# Reading an antibody interface with ribosomal protein uL29

The starting design is an antibody Fv whose heavy and light chains lie along a helical face of uL29, a large ribosomal subunit protein from an Acidobacteriota bacterium. Every structure and binding effect here is a model's prediction, and none is an experimental finding.

Target: MNKMKAEKVREMKAEDILDDINTLEKELMHLRMENRIGTAENPLEIRHKRRTIARMKTILGELERKQGE

Starting design: VH: QVQLQESGPGLVKPSETLSLTCTVSGGSLNSERDAWGWIRQPPGKGLEWIGSIDSSGSTNYNPSLKSRVTISVDTSKNQFSLKMNSMTAADTAVYYCARIALILDYSVGVWSLSSPRYWGQGTLVTVSS VL: QSALTQPPSVSGAPGQRVAISCTGSSANIDPLSFFHWYQQLPRTAPKLLIYGNKNRFSGVPDRFSGSQSGTSASLVITGLQPEDEADYFCQSTDLSLNALVFGTGTKVTVL

Co-folded model of the target and the binder:
Amino acid sequence: MNKMKAEKVREMKAEDILDDINTLEKELMHLRMENRIGTAENPLEIRHKRRTIARMKTILGELERKQGE
Amino acid sequence: QVQLQESGPGLVKPSETLSLTCTVSGGSLNSERDAWGWIRQPPGKGLEWIGSIDSSGSTNYNPSLKSRVTISVDTSKNQFSLKMNSMTAADTAVYYCARIALILDYSVGVWSLSSPRYWGQGTLVTVSS
Amino acid sequence: QSALTQPPSVSGAPGQRVAISCTGSSANIDPLSFFHWYQQLPRTAPKLLIYGNKNRFSGVPDRFSGSQSGTSASLVITGLQPEDEADYFCQSTDLSLNALVFGTGTKVTVL
């Protein structure tokens, strides 16, 4: 799993940040469905995706506030 | 704003090679998050993706066209190009260049084509003798 | 590669709701694929309306919305306006081929 640093996310366009959030959320939903049907779970991957999503959402909010100034 | 503009001949004879160029302004061809591609639309018909090239120079082509198509980049002019060999009347269409967003699969680190977000205005290419 | 199937046309009166379906199959659409939607006014280039299933592109009115269910997608236009009369295309990616796949197109007529 690739780590996305906050500095790199701040250089992204808002639409690209939203694409990555959507992709990660869809991947996370798939991982959870695999767990429900007895497929082996990777709890570290789930945690990494959650943290990455949270970081991206925070930075997206920062960018939207700056554009509203 | 990113702007794309197609240029090239509007008339091509059967069996000859189409050569189109797309000039990009307001943005760079070097972004790892973008591919640059060509999409065509026969008059009154639907859209067909032709192919694309990414910042590493890697190309993807529509399998039905792959044997006739070459896409290349000239970074010094901020341009990318389409060559399509062996043109026929069935290739008469409006040709669009586009900036295509890439998305990353974070689990495996692989980029995939997503959506053409910025389009040129299109140029009609007619194949006629 | 197969196109995504759309109805050839739909119609509605001003102010009404119309929905456009976009049907894929497991043969060309992966569960992780996203759907995108384009509006094409006569004699113009397509314009992105919706990306990533549900996100409106810059400048797109909130009367346009999108959704995905399985290998299929839907575009909904509420409060239909005369200027919405256009062709609409869905698009996704065949991830196994890394190839763009467009829908067959739907003409929206405003009565």

Numbering runs sequentially along each chain. Antibody residues are marked heavy or light, and unmarked residues belong to the target.

Heavy R33 and heavy R117 form salt bridges with D20 and D19. In CDR-H3, heavy Y106 lies against M4, D20 and L24, while heavy S107 hydrogen-bonds to E45 and K49. CDR-L1 covers N22, T23, K26 and H30, and light N55 rests on L18. Each step mutates the working design, the best so far, and is judged against it.

## The CDR1 loops

Step 1. True or false: light F34Y is predicted to favor binding.

Result: False; it is predicted to disfavor binding. Light F34, in CDR-L1, sits against N22, T23 and K26. Tyrosine adds only a hydroxyl, which may be hard to accommodate here, but the variant has no reliable placement to confirm this.

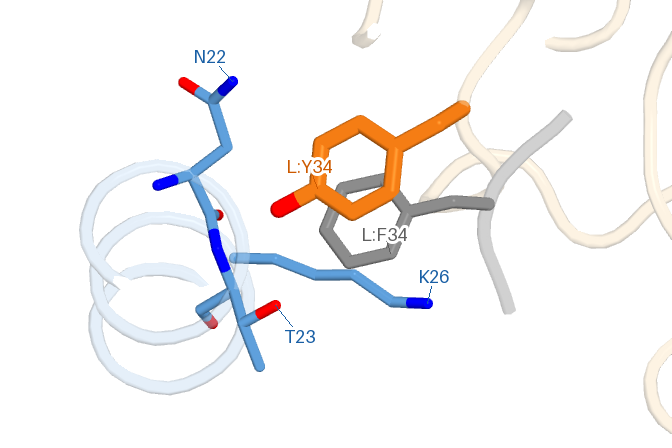
Light F34Y beside N22, T23 and K26, with the old side chain gray, the new one orange and target residues blue. The close-ups each come from a single predicted structure, whose polar contacts are dashed; the description keeps to bonds found in a majority of the models.

Step 2. Is heavy R33G + light L32F likely to harm binding?

Result: Yes, it is predicted to be harmful. Glycine removes the arginine that touches D16 and pairs with D20, while phenylalanine puts a rigid ring where light L32 meets K26 and H30. The modelled complex is too uncertain to separate their effects.

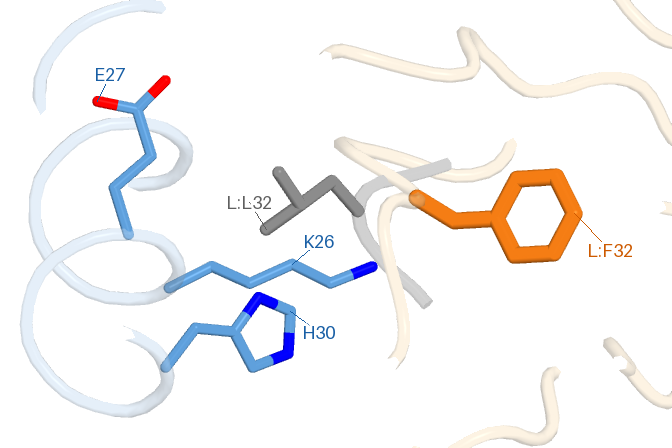
Light L32F with target K26, E27 and H30.

## CDR-H3 and the middle of the helix

Step 3. Would the heavy Y106F variant bind better or worse?

Result: Better, by prediction, and it becomes the working design. Tyrosine hydrogen-bonds to D20 and reaches M4. Phenylalanine gives up both, stays against D20 and L24, and adds T23 and a backbone hydrogen bond with E27. Although heavy I103 loses touch with D19, the ring seems to sit more favorably without its hydroxyl.

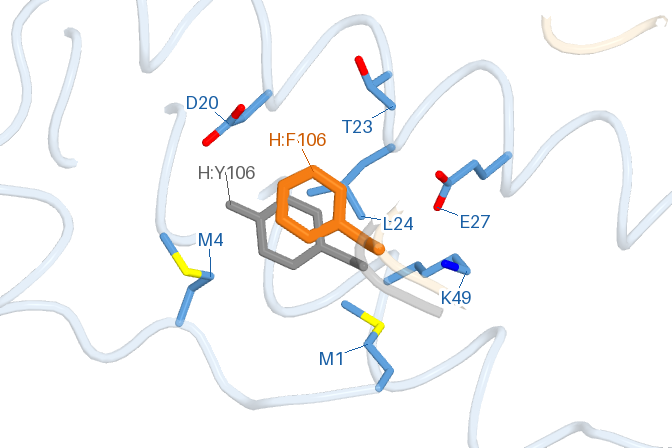
Heavy Y106F among target residues including D20, T23, L24 and E27.

Step 4. Would heavy L104I + D105N tighten or loosen the grip on the target?

Result: Tighten it, in the model, so both mutations are kept. Heavy D105 holds a negative charge near E27, and neutral asparagine plausibly relieves that repulsion. Heavy I104, like the leucine before it, only grazes the helix. Heavy F106 now also leans on E27, while light P31 loses a backbone hydrogen bond with K26. Neither mutation can claim the gain alone.

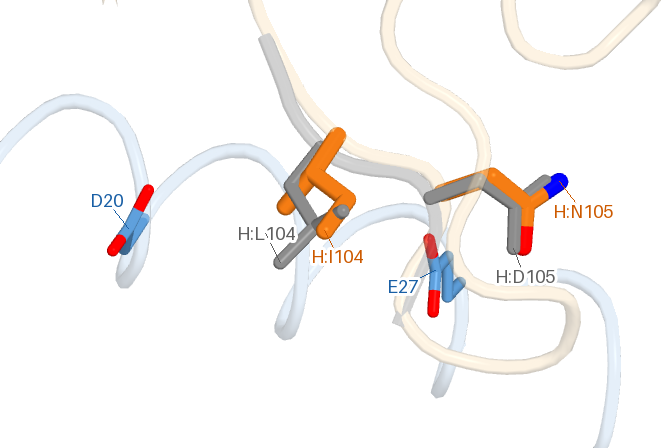
Heavy L104I + D105N near target D20 and E27.

Step 5. Could heavy F106Y + light F34D boost predicted affinity?

Result: No, predicted binding falls sharply. Heavy Y106 regains its bond to D20 and reaches M1, M4 and M56, but leaves T23 and E27. Light D34 forms a salt bridge with K26, giving up the ring's cover of N22 and T23, and heavy R33 loses a salt bridge with D16. The new polar bonds apparently cannot repay these losses.

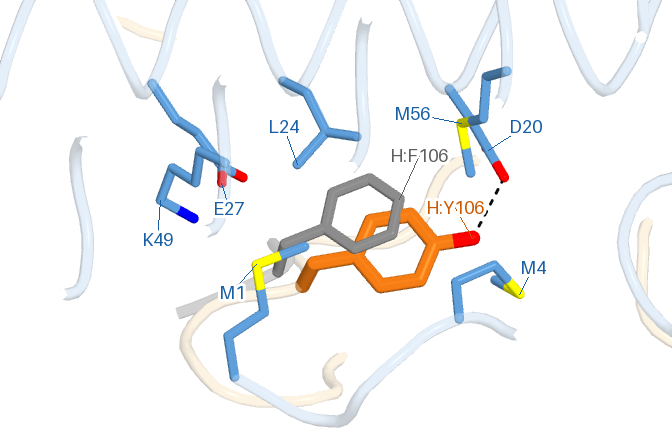
Heavy F106Y with surrounding target residues including M4, D20, L24 and M56.

## CDR-L2 and the flanks of CDR-H3

Step 6. True or false: heavy L102R + light N55T is predicted to favor binding.

Result: True, and both join the working design. In CDR-L2, light T55 trades asparagine's contact with L18 for a hydrogen bond to N22. Heavy 102 makes no lasting target contact as either residue. The new bond may help, as might a positive charge facing an acidic surface from a distance, but the pair does not tell us which.

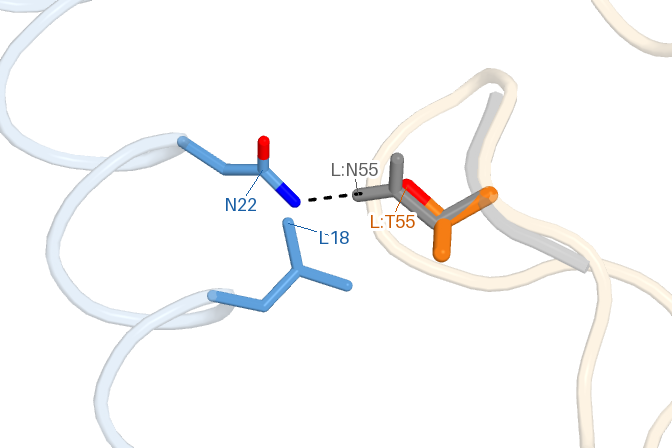
Light N55T beside target L18 and N22.

Step 7. Is heavy R117Y + light T55M likely to harm binding?

Result: Yes, the predicted harm is large. Heavy R117, in CDR-H3, pairs with E15 and D19, and tyrosine has no charge to offer them. Methionine lacks the hydroxyl light T55 can offer N22. Losing these polar anchors is a plausible cause, though the model cannot place the variant with confidence.

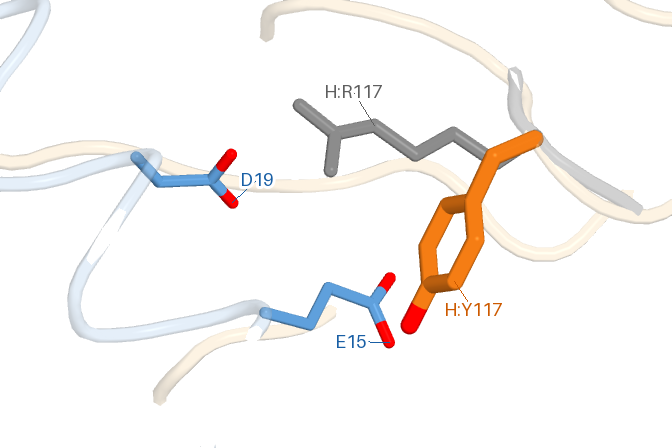
Heavy R117Y, laid onto the earlier design's pose, with target E15 and D19.

## Around K26, E27 and H30

Step 8. Would the heavy S107W + light L32F variant bind better or worse?

Result: Much worse, by prediction. Tryptophan lies against E27 and L31 but abandons the hydrogen bonds of heavy S107 to E45 and K49. Light F32 keeps E27 and H30 but loses K26, and light P31 comes away from H30. Two bulky rings so close together may disturb the fit.

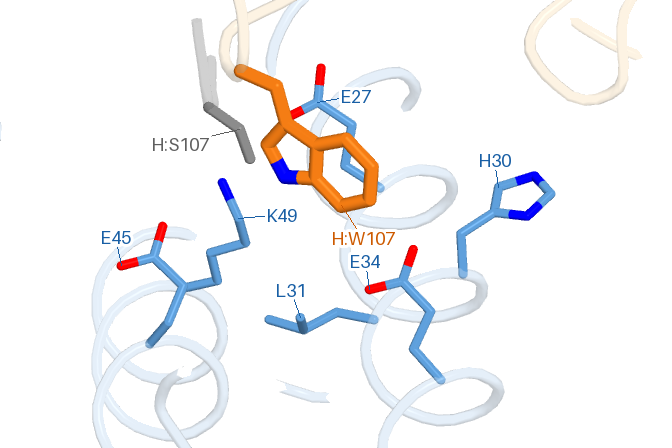
Heavy S107W among target residues including E27, L31, E45 and K49.

Step 9. Would light F34Y tighten or loosen the grip of the present working design?

Result: Loosen it, the model predicts, as in step 1. Light Y34 keeps K26 but loses N22 and T23. Light P31 regains its backbone bond with K26 yet leaves H30, and light L32 leaves K26 and E27. One hydroxyl appears enough to unsettle the loop.

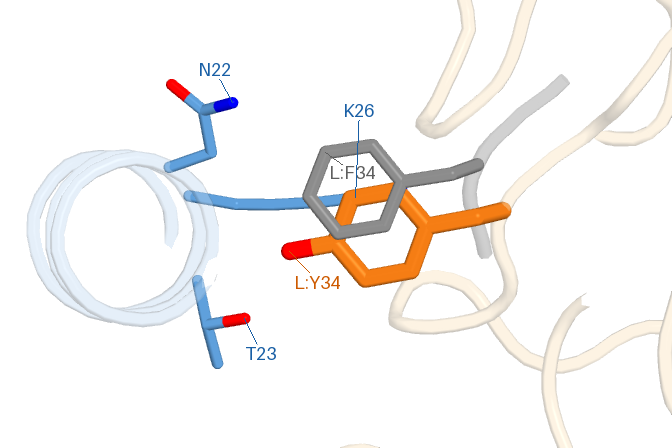
Light F34Y with target N22, T23 and K26.

Step 10. Could heavy F106S boost predicted affinity?

Result: No, it is predicted to weaken binding. Serine keeps the backbone bond with E27 and adds hydrogen bonds to E27 and K49. It is too small to cover D20, T23 and L24, and that lost surface probably outweighs the new bonds.

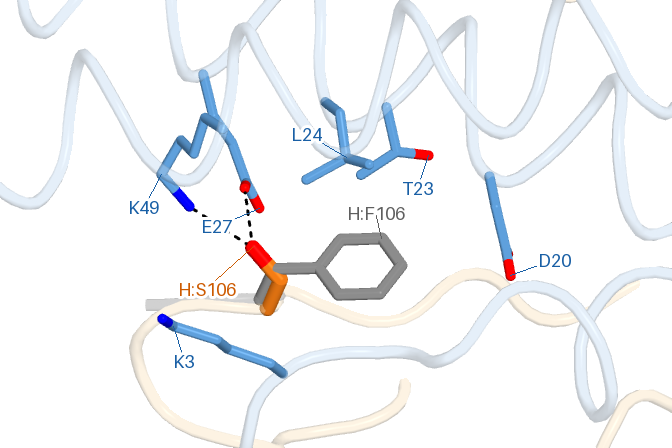
Heavy F106S among target residues including D20, T23, L24, E27 and K49.

Step 11. True or false: light L32I + N53F is predicted to favor binding.

Result: False; it is predicted to disfavor binding. Light L32 spans K26, E27 and H30, whereas isoleucine, branching nearer the backbone, holds only H30. In CDR-L2, light N53 brushes K26 and phenylalanine finds no stable partner. Either change could contribute.

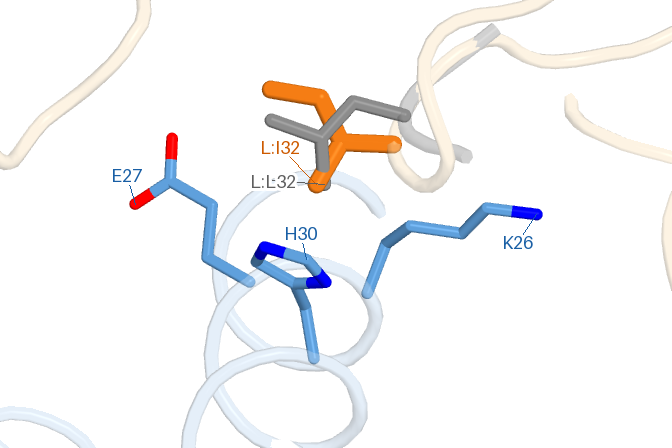
Light L32I beside target K26, E27 and H30.

## CDR-H3 and its neighbors

Step 12. Is heavy F106L likely to harm binding?

Result: Yes, severely so in the model. Leucine still touches D20 and L24, but loses T23 and E27, including the backbone bond. Hydrophobic character alone seems insufficient without the ring's reach. Leucine also lacks serine's compensating hydrogen bonds, which may explain its larger predicted cost.

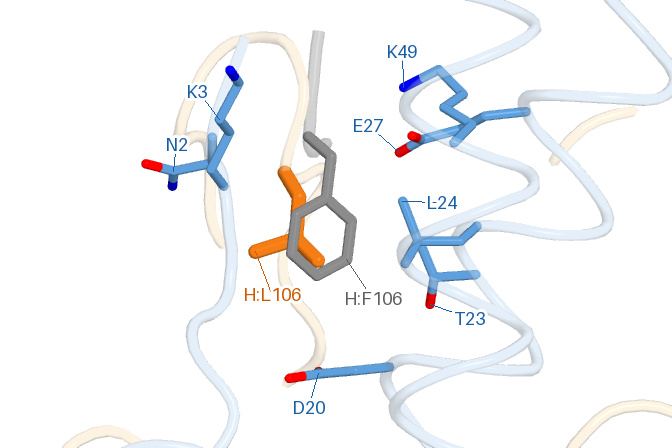
Heavy F106L among target residues including D20, T23, L24 and E27.

Step 13. Would the heavy G109K + Y118K variant bind better or worse?

Result: Neither; predicted binding is about the same, and the working design stays. Neither CDR-H3 lysine engages the target steadily, and they replace residues with little or no contact. Heavy R99 gains a salt bridge with E15 and heavy I103 returns to D19, without an evident net benefit.

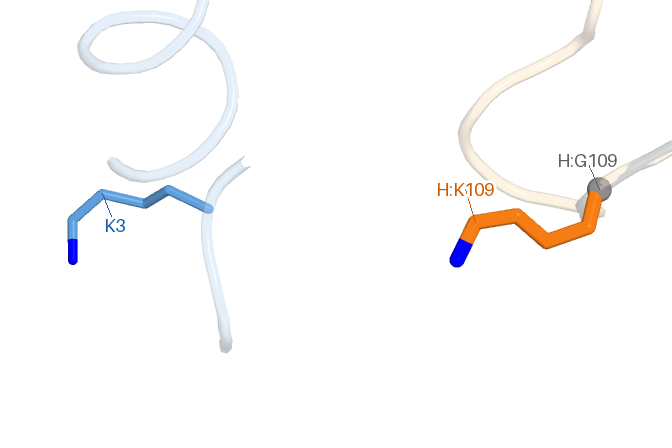
Heavy G109K with target K3.

Step 14. Would heavy N105D + light F34I tighten or loosen the grip?

Result: Loosen it greatly, by prediction. Aspartate brings negative charge back beside E27, and light I34 keeps only K26 from the ring's footprint. The rest of CDR-L1 slips too: light P31 leaves H30, light L32 leaves E27, and light S33 loses its backbone bond with K26. Repulsion and poorer packing may both be at work.

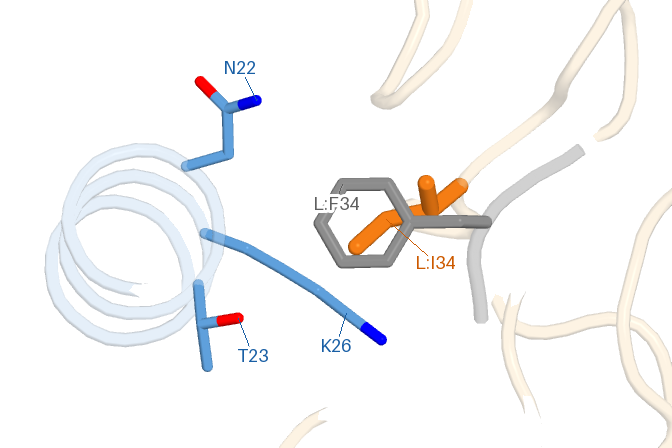
Light F34I beside target N22, T23 and K26.

Step 15. Could heavy R102L + N105D boost predicted affinity?

Result: No, the pair is predicted to reduce binding. Heavy 102 remains without a steady contact, while heavy D105 again faces the like charge of E27. Both reversions make the loop more negative, so electrostatics is a reasonable explanation, though neither is tested alone.

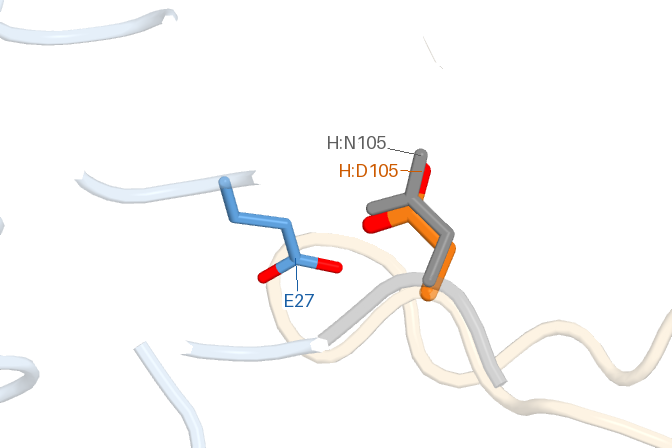
Heavy N105D next to target E27.

Step 16. True or false: heavy F106Y on its own is predicted to favor binding.

Result: False; it is predicted to disfavor binding. Tyrosine hydrogen-bonds to D20 and keeps L24, but loses T23 and E27, mirroring step 3. The drop is milder than in step 5, hinting that light F34D added to that loss, although the working design has since changed.

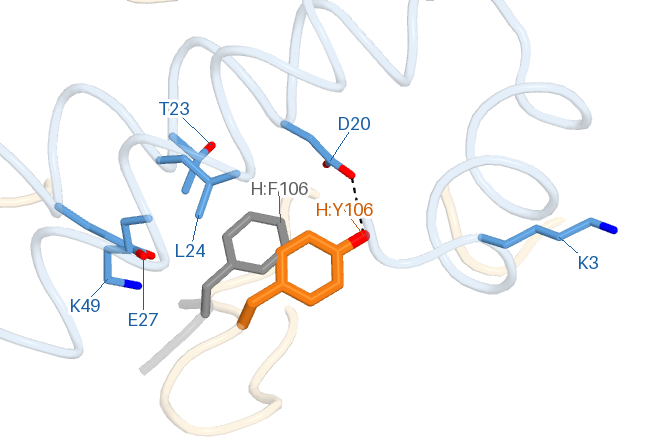
Heavy F106Y among target residues including D20, T23, L24 and E27.

Step 17. Is heavy F106Y + light P31E likely to harm binding?

Result: Yes, it is predicted to be harmful. Heavy Y106 bonds to D20 and here retains the backbone bond with E27, but no longer lies against T23 or E27. Light E31 exchanges proline's contact with H30 for a backbone bond with K26. Heavy R33 loses its D16 salt bridge, and light L32 leaves E27. Since the tyrosine is unfavorable alone, the glutamate's role remains unclear.

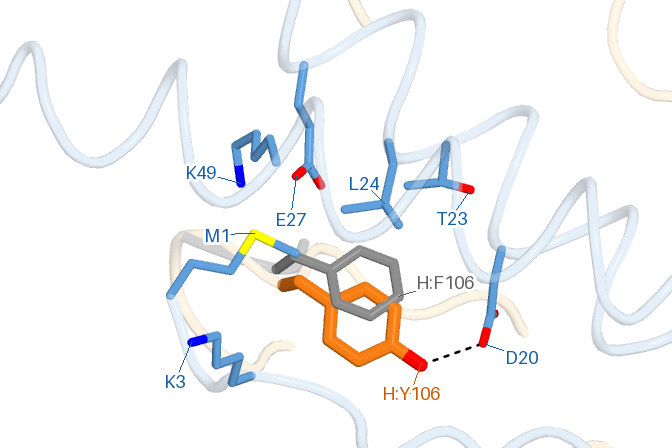
Heavy F106Y with nearby target residues including D20, L24, E27 and K49.

## The whole interface

The best design is the one reached in step 6, carrying heavy L102R + L104I + D105N + Y106F and light N55T. It is predicted to bind far better than the start, with moderate confidence in the modelled interface.

Final design: VH: QVQLQESGPGLVKPSETLSLTCTVSGGSLNSERDAWGWIRQPPGKGLEWIGSIDSSGSTNYNPSLKSRVTISVDTSKNQFSLKMNSMTAADTAVYYCARIARIINFSVGVWSLSSPRYWGQGTLVTVSS VL: QSALTQPPSVSGAPGQRVAISCTGSSANIDPLSFFHWYQQLPRTAPKLLIYGNKTRFSGVPDRFSGSQSGTSASLVITGLQPEDEADYFCQSTDLSLNALVFGTGTKVTVL

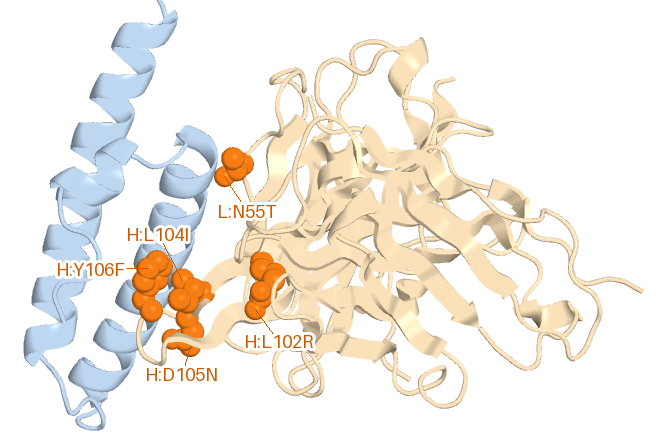
The final complex, with the target pale blue, the binder pale orange and side chains that differ from the start as orange spheres.

The predictions favor two phenylalanines against the target helix: heavy F106 over D20, T23, L24 and E27, and light F34 over N22, T23 and K26. These have the clearest support, since every single substitution tried for either one lowers predicted binding.

The remaining preferences rest on contacts and combined mutations. Arginines at heavy 33 and 117 suit the acidic patch of E15, D16, D19 and D20. Small hydroxyl side chains fit at heavy 107, facing E45 and K49, and at light 55, facing N22. Light P31 and L32 cover H30, while light Q68 and the backbone bond at light S33 hold K26. The favored CDR-H3 also has neutral asparagine at heavy 105 and arginine at heavy 102.

The predictions argue against negative charge beside E27, added bulk at heavy 107 or light 32, and a hydroxyl on either key ring. On this target, a new hydrogen bond or salt bridge does not appear to be worth the loss of close aromatic packing.